Reading a nanobody's grip on a lysine-rich helical surface

The target is an Asn/Gln amidotransferase domain-containing protein from Pentapetalae, and the sequence used here may be only one domain of it.

Target sequence: MFLDITADIFVIIVDRSEIEKMVDKVLADNPEQLKQYRGGKTKLQGYFAGQVMKASKGKANPKLLNQILLEKLNTET

The binder is a nanobody, a single antibody domain that usually grips its target with three loops, CDR1, CDR2 and CDR3. Residues in both chains are numbered sequentially.

Starting binder: QVQLQESGGGLVQPGGSLRLSCAASGSDYEPDLMGWYRQVPGKERELVATILSDGSEIFADSARGRFTISRGNAKNTVYLQMNNLKPEDTAVYYCWSFDYYDPDGATWGQGTQVTVSS

Every structure and outcome below is computed, not measured: a structure prediction model's confidence in the interface stands in for binding.

In the starting model, the nanobody sits across helices of the target, with a few loop residues at the edge. From CDR1, Asp32 rests on the target's Gly46, and Leu33 covers Ala49, Gly50 and Met53. From CDR2, Leu52 lies on Gly50 and Lys54, Asp54 forms a salt bridge with Lys54, Ser56 hydrogen-bonds to that same lysine, and Ile58 covers Met53, Lys54 and Lys57. From CDR3, Phe98 touches Ala49 and Asn66, Tyr100 lies on Gln45 while its backbone hydrogen-bonds to Asn66, and Asp104 pairs with Lys63. This is the first parent, and each variant is compared with the parent of its moment.

If Leu52Gln + Tyr100Leu goes into the binder, is the complex with the target predicted to be more or less stable?
Result: Less stable, by a wide margin in the prediction, so the parent stays. Leu52 had been lying on the target's Gly50 and Lys54, and Tyr100 on Gln45. With both mutations the model no longer settles on a placement for either residue. Polar Gln52 may suit a spot held by a greasy side chain poorly, and Leu100 gives up an aromatic ring, but the pair can't be separated.

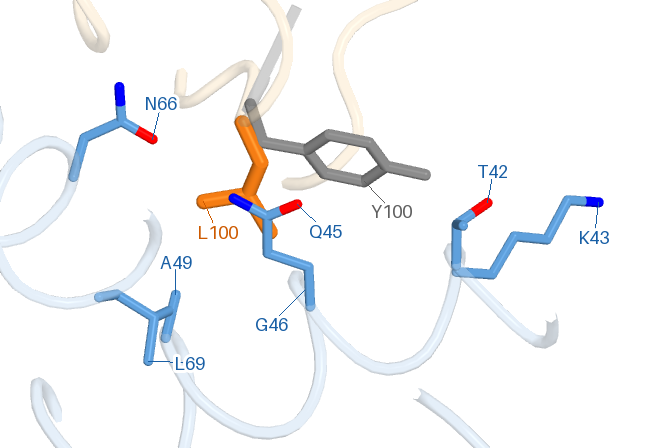
Close-up of Tyr100Leu, with the old side chain gray, the new one orange and target residues including Gln45, Gly46 and Asn66 blue. In every panel, a dashed line is a polar contact in that particular model; the description keeps to bonds found in a majority of the models.

What does the Leu52Tyr + Tyr100Leu variant do to binding?
Result: Much reduced binding is predicted, and the parent stays. Position 52 now gets a large aromatic side chain instead of a polar one, facing the same Gly50 and Lys54. Again the model finds no trustworthy position for either changed residue. Tyr100Leu is common to this variant and the previous one, which makes it a suspect, though neither tests it alone.

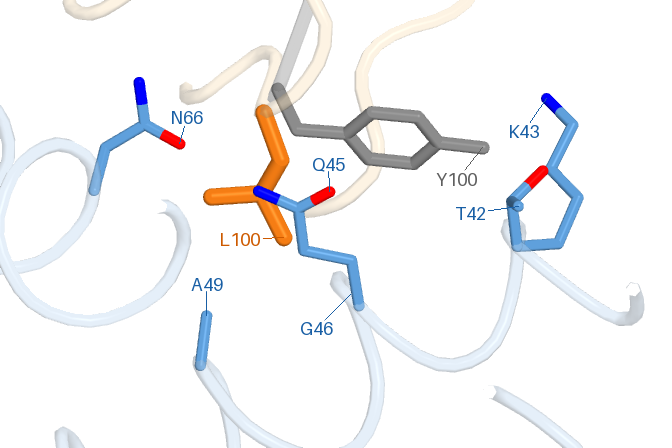
Close-up of Tyr100Leu in the variant that also carries Leu52Tyr, with target residues including Gln45, Gly46 and Asn66.

If we make Leu33Phe + Tyr101Gln, do we lose affinity?
Result: No, the prediction is that we gain it, and this variant becomes the parent. Phe33 covers the same target residues as Leu33 did: Ala49, Gly50 and Met53. Its broader aromatic face may fill that greasy patch better. Residue 101 has no lasting contact before or after. Elsewhere, Trp96 reaches the target's Pro62 and Tyr100 spreads onto Thr42 and Lys43, while Asp104 loses its backbone bond to Lys63. The gain belongs to the pair.

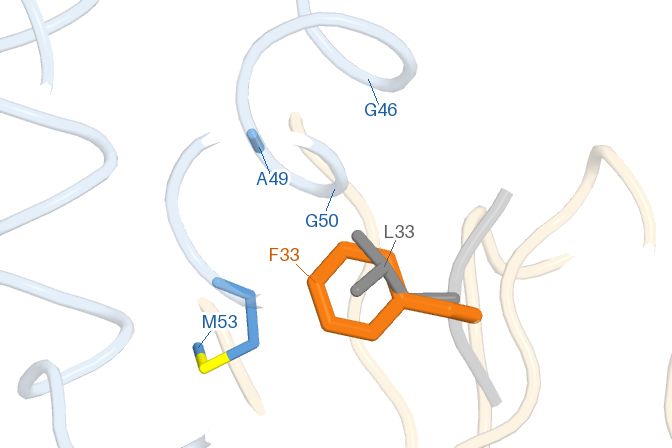
Close-up of Leu33Phe against the target's Gly46, Ala49, Gly50 and Met53.

If Asp32Ser goes into the new parent, is the complex predicted to be more or less stable?
Result: Less stable in the prediction, so the parent stays. In this parent, Asp32 makes a salt bridge with the target's Lys43 as well as touching Gly46. Ser32 still touches Gly46, but it has no charge to offer the lysine. With only one mutation in play, losing that charge pairing is the likeliest reason.

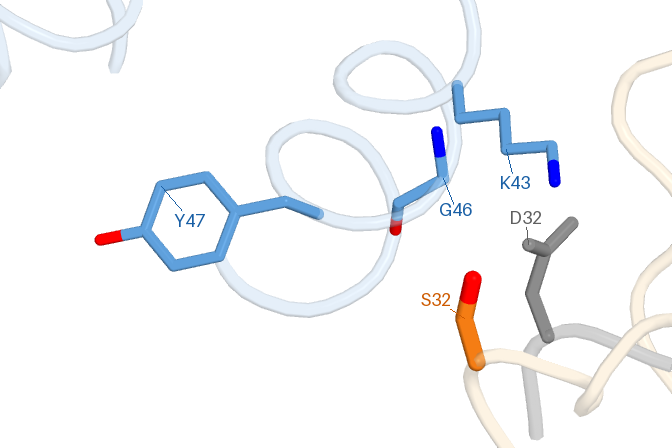
Close-up of Asp32Ser near the target's Lys43, Gly46 and Tyr47.

What does the Ile58Phe + Tyr100Thr variant do to binding?
Result: Enhanced binding is predicted, and both mutations are carried forward. Phe58 lies along the target's Lys54, Lys57 and Gly58, where Ile58 had covered Met53, Lys54 and Lys57. Thr100 gives up contact with Thr42 and Lys43, yet its backbone now hydrogen-bonds to Gln45 as well as Asn66. The binder also shifts, bringing Phe33 onto Pro62 and Tyr37 to Phe10 and Val11. A smaller residue at 100 may let the loop sit closer, but the two mutations share the credit.

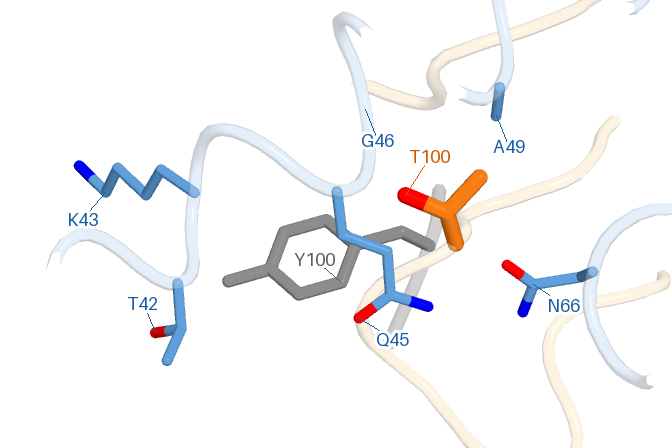
Close-up of Tyr100Thr, with target residues including Thr42, Lys43, Gln45 and Asn66.

If we make Thr100Tyr + Gln101Tyr, do we lose affinity?
Result: Yes, predicted affinity falls a long way, and the parent stays. Tyr100 still lies on the target's Gln45 and Gly46, but the backbone hydrogen bonds to Gln45 and Asn66 are gone. So is the hydrogen bond from Gln101's side chain to the backbone of Thr42, and Tyr101 finds no lasting partner. Asp104 recovers its salt bridge with Lys63, which evidently doesn't compensate. Two bulky rings side by side may crowd this stretch of CDR3.

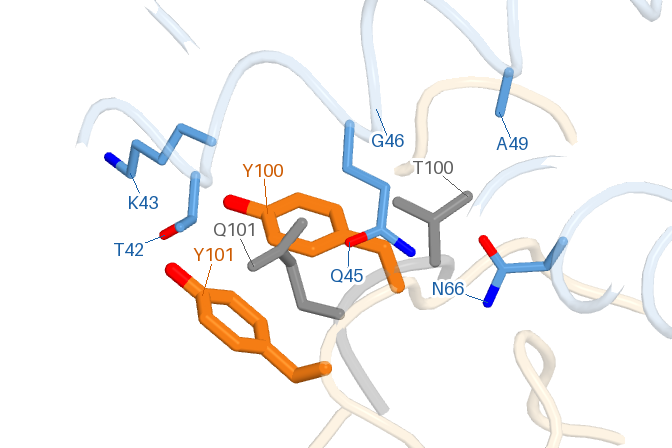
Close-up of Thr100Tyr and Gln101Tyr, with target residues including Thr42, Gln45, Gly46 and Asn66.

If Phe33Leu + Asp54Gln goes into the binder, is the complex predicted to be more or less stable?
Result: Far less stable in the prediction, and the parent stays. Phe33 had covered the target's Ala49, Gly50, Met53 and Pro62; Leu33 keeps only Gly50. Asp54 had paired with Lys54; Gln54, which is uncharged, merely grazes Tyr47 on the target. Lost aromatic surface and a lost charge pair could each hurt, and the variant can't say which matters more.

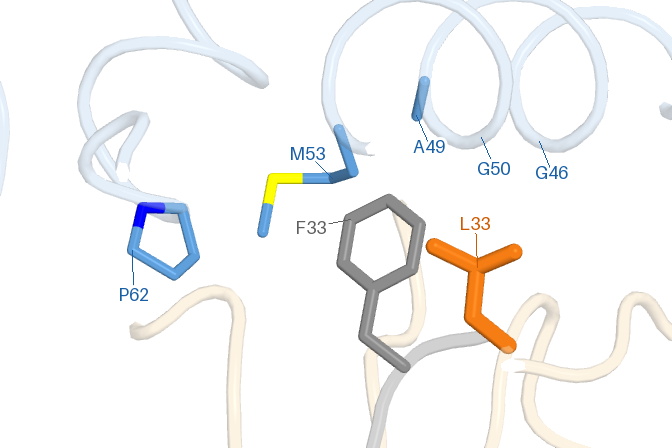
Close-up of Phe33Leu, with the target's Gly46, Ala49, Gly50, Met53 and Pro62.

What does the Thr100Val + Gln101Leu variant do to binding?
Result: Essentially unaltered binding is predicted, so the parent stays. Val100 keeps both backbone hydrogen bonds, to the target's Gln45 and Asn66. Leu101 loses the side-chain hydrogen bond to Thr42 but lies against Lys43 and Gln45 instead. That trade, greasy contact for a polar one, may be why the pair roughly breaks even.

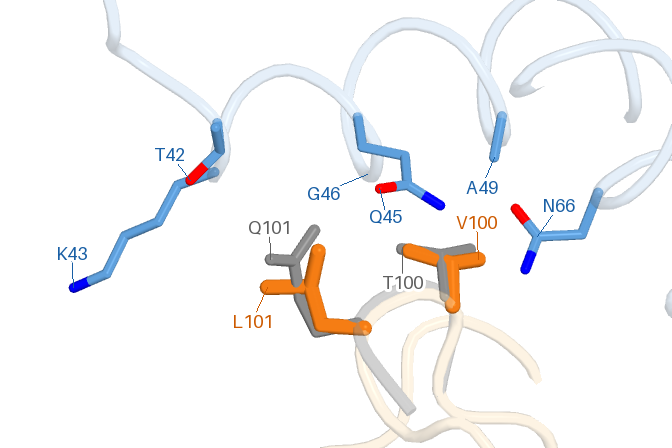
Close-up of Thr100Val and Gln101Leu, with target residues including Thr42, Lys43, Gln45 and Asn66.

If we make Asp54Glu + Phe98Leu, do we lose affinity?
Result: Yes, a large loss is predicted, and the parent stays. Glu54 carries the same charge as Asp54 but is longer, and in the model it doesn't hold the target's Lys54. Phe98 had touched Pro62, Lys63 and Asn66, while Leu98 keeps only Pro62. Either the missing salt bridge or the missing aromatic ring could be to blame.

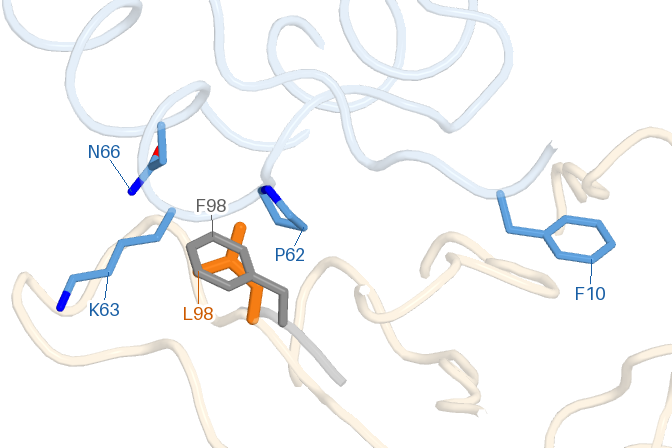
Close-up of Phe98Leu, with the target's Phe10, Pro62, Lys63 and Asn66.

If Phe98Pro goes into the binder, is the complex predicted to be more or less stable?
Result: Far less stable in the prediction, and the parent stays. This time position 98 is changed alone. Phe98's contacts with the target's Pro62, Lys63 and Asn66 have no reliable replacement, because the model can't place Pro98 with any certainty. Proline lacks the aromatic ring and also stiffens the backbone, and either could unsettle CDR3.

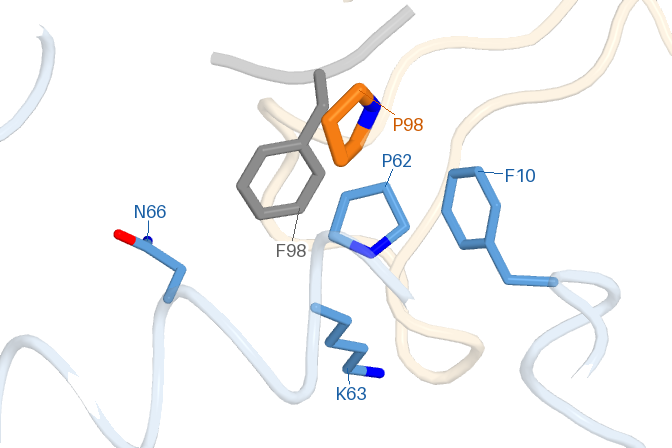
Close-up of Phe98Pro laid onto the earlier design's pose, with the target's Phe10, Pro62, Lys63 and Asn66.

What does the Ser56Leu + Ala106Pro variant do to binding?
Result: Much reduced binding is predicted, and the parent stays. Leu56 actually lies more firmly on the target's Lys54 than Ser56, which only grazed it. Pro106, however, loses the contact Ala106 had with Phe10, and the binder shifts, costing Tyr37 its hold on Val11. Proline's rigidity near the end of CDR3 is a possible cause, but the variant doesn't isolate it.

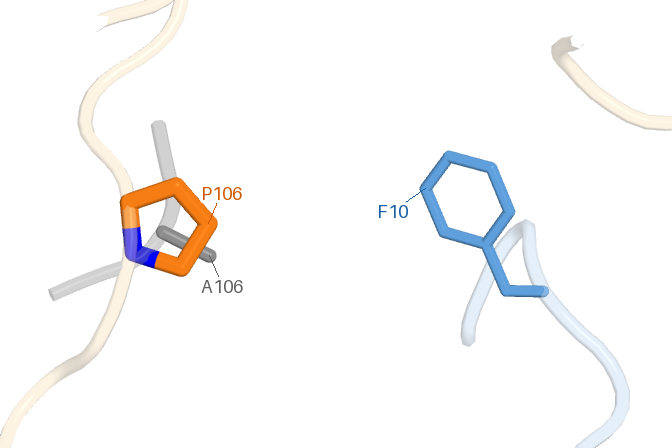
Close-up of Ala106Pro near the target's Phe10.

If we make Ala106Ser, do we lose affinity?
Result: No, a gain is predicted, and Ser106 joins the parent. Ser106 also loses the contact with the target's Phe10, so its own contacts don't explain the improvement. What changes is the pose: Tyr37 lets go of Phe10 and Val11, Asp32 settles back onto Gly46, and Thr100's side chain now hydrogen-bonds to the backbone of Gly46. The benefit may therefore be indirect.

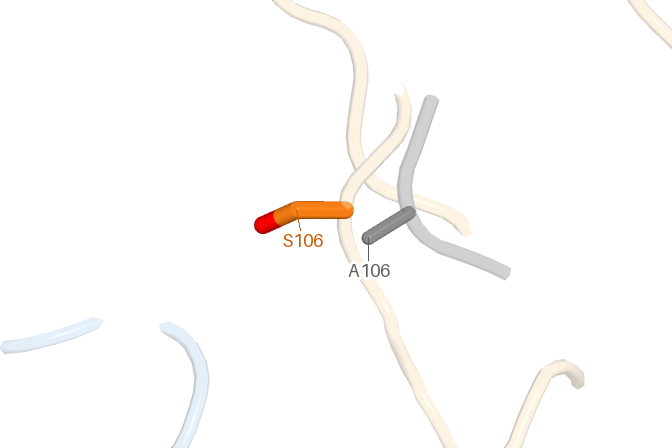
Close-up of Ala106Ser, the old binder laid onto the new pose, with no target residue close enough to be drawn.

If Leu52Ile + Thr100Ile goes into the binder, is the complex predicted to be more or less stable?
Result: Far less stable in the prediction, and the parent stays. Ile52 keeps the target's Gly50 and Lys54 but loses Met53. Ile100 keeps its backbone bonds to Gln45 and Asn66, yet its side chain can't form the hydrogen bond to Gly46 that Thr100 makes in this parent. These losses look modest beside the size of the drop, so the contacts explain it only in part.

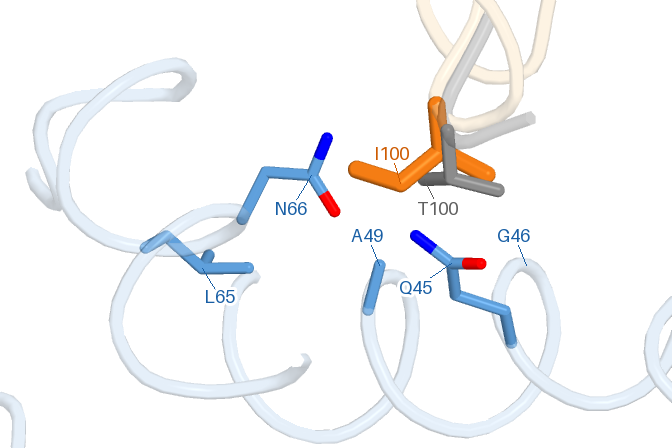
Close-up of Thr100Ile, with the target's Gln45, Gly46, Ala49, Leu65 and Asn66.

What does the Pro103Ala variant do to binding?
Result: Practically unaltered binding is predicted, and the parent stays. Pro103 only brushes the target's Lys63, and Ala103 doesn't hold it either. With so little contact to lose, a neutral outcome is unsurprising.

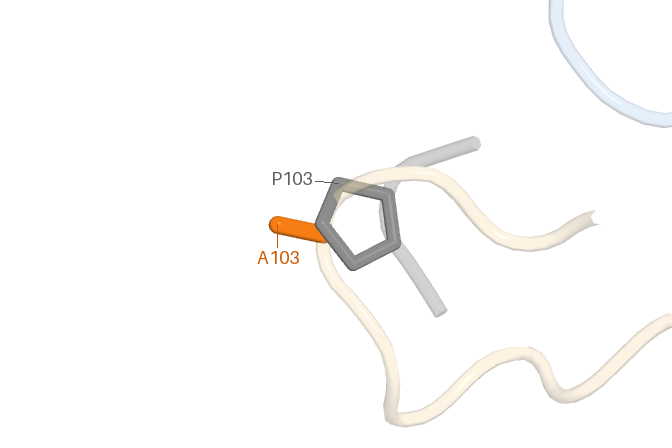
Close-up of Pro103Ala, with no target residue close enough to be drawn.

If we make Phe58Ser + Asp104Asn, do we lose affinity?
Result: Yes, predicted affinity falls steeply, and the parent stays. Phe58 had covered the target's Met53, Lys54, Lys57 and Gly58; small, polar Ser58 only skims the last three. Asp104 was already a marginal neighbor of Lys63, and Asn104 drops that contact along with the charge. The lost aromatic surface is the larger change in contacts, though the mutations weren't tried separately.

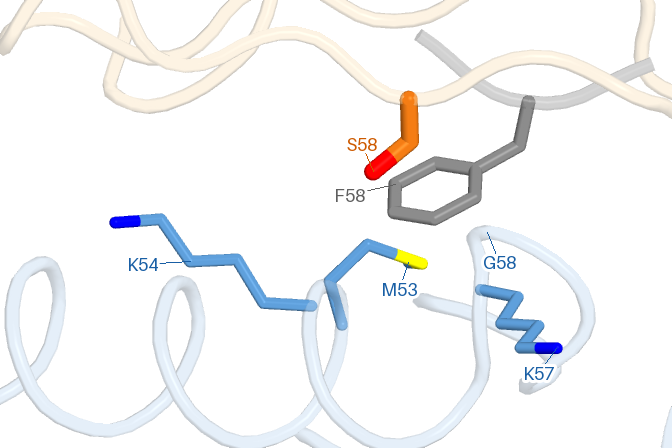
Close-up of Phe58Ser, with the target's Met53, Lys54, Lys57 and Gly58.

If Trp96Met + Phe98Trp goes into the binder, is the complex predicted to be more or less stable?
Result: Far less stable in the prediction, and the parent stays. Trp96 had rested on the target's Pro62, and Phe98 on Pro62, Lys63 and Asn66. Neither replacement gets a dependable position. Trp98 is aromatic but bulkier than phenylalanine, so it may not fit the same space, while Met96 gives up a ring beside Pro62.

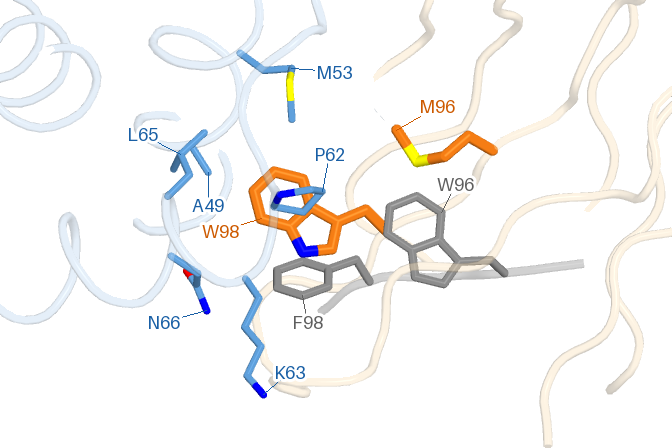
Close-up of Phe98Trp and Trp96Met, with target residues including Ala49, Met53, Pro62, Lys63 and Asn66.

What does the Phe33Leu + Phe58Ile variant do to binding?
Result: Much reduced binding is predicted, and the parent stays. Leu33 just brushes the target's Gly50, where Phe33 had covered four residues. Ile58 touches Gly50 and Lys54 but no longer Met53, Lys57 or Gly58. The binder shifts, and Asp54 loses its salt bridge with Lys54. Removing two aromatic rings at once probably weakens the greasy contact that holds this side in place.

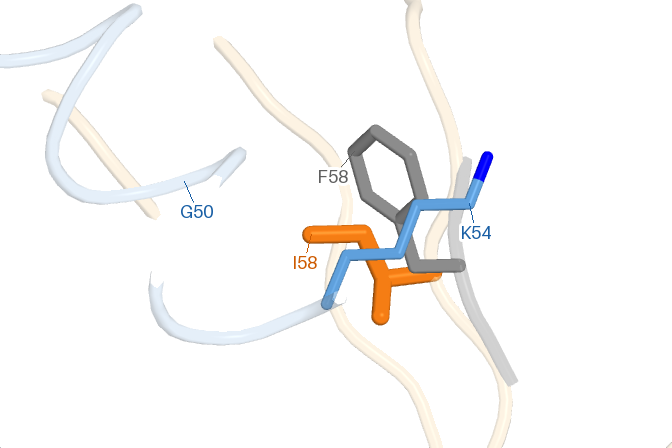
Close-up of Phe58Ile, the old binder laid onto the new pose, with the target's Gly50 and Lys54.

The best design is therefore the parent that gained Ala106Ser. It differs from the start by Leu33Phe, Ile58Phe, Tyr100Thr, Tyr101Gln and Ala106Ser, and is predicted to be far better than the start.

Best binder: QVQLQESGGGLVQPGGSLRLSCAASGSDYEPDFMGWYRQVPGKERELVATILSDGSEFFADSARGRFTISRGNAKNTVYLQMNNLKPEDTAVYYCWSFDTQDPDGSTWGQGTQVTVSS

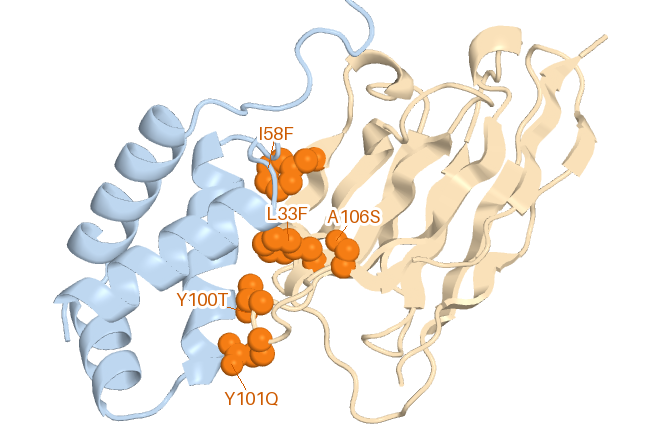
The whole final complex, with the target pale blue, the binder pale orange and the side chains that differ from the start shown as orange spheres.

What does this target want from a binder? The predictions favor aromatic side chains over its greasy helical patches, and negative charges beside its lysines.

Phenylalanine is favored at 33, over Ala49, Gly50, Met53 and Pro62, and at 58, along Met53, Lys54, Lys57 and Gly58. Both were always changed with a partner, but every variant points the same way. Phe98 has firmer support: proline alone is predicted to be very damaging, and leucine and tryptophan appear only in failing pairs. Trp96, resting on Pro62, is also worth keeping, on thinner evidence.

For charge, keep Asp32, whose replacement by serine alone is predicted to weaken binding. Keep Asp54 opposite Lys54 too: neither glutamine nor the longer glutamate held that lysine, though both came with a second mutation.

At 100, threonine is favored, with its backbone bonded to Gln45 and Asn66. Valine was tolerated alongside Gln101Leu, while tyrosine, leucine and isoleucine fared badly in pairs. At 101, glutamine or leucine seems acceptable. Leu52 is best left alone, since each replacement failed, always alongside a change at 100. Ser106 helps for reasons the contacts don't show, and Pro103 can change to alanine at little predicted cost.

Above all, avoid trimming the aromatic residues, removing the aspartates that face lysines, or putting proline at 98; proline at 106 is suspect as well.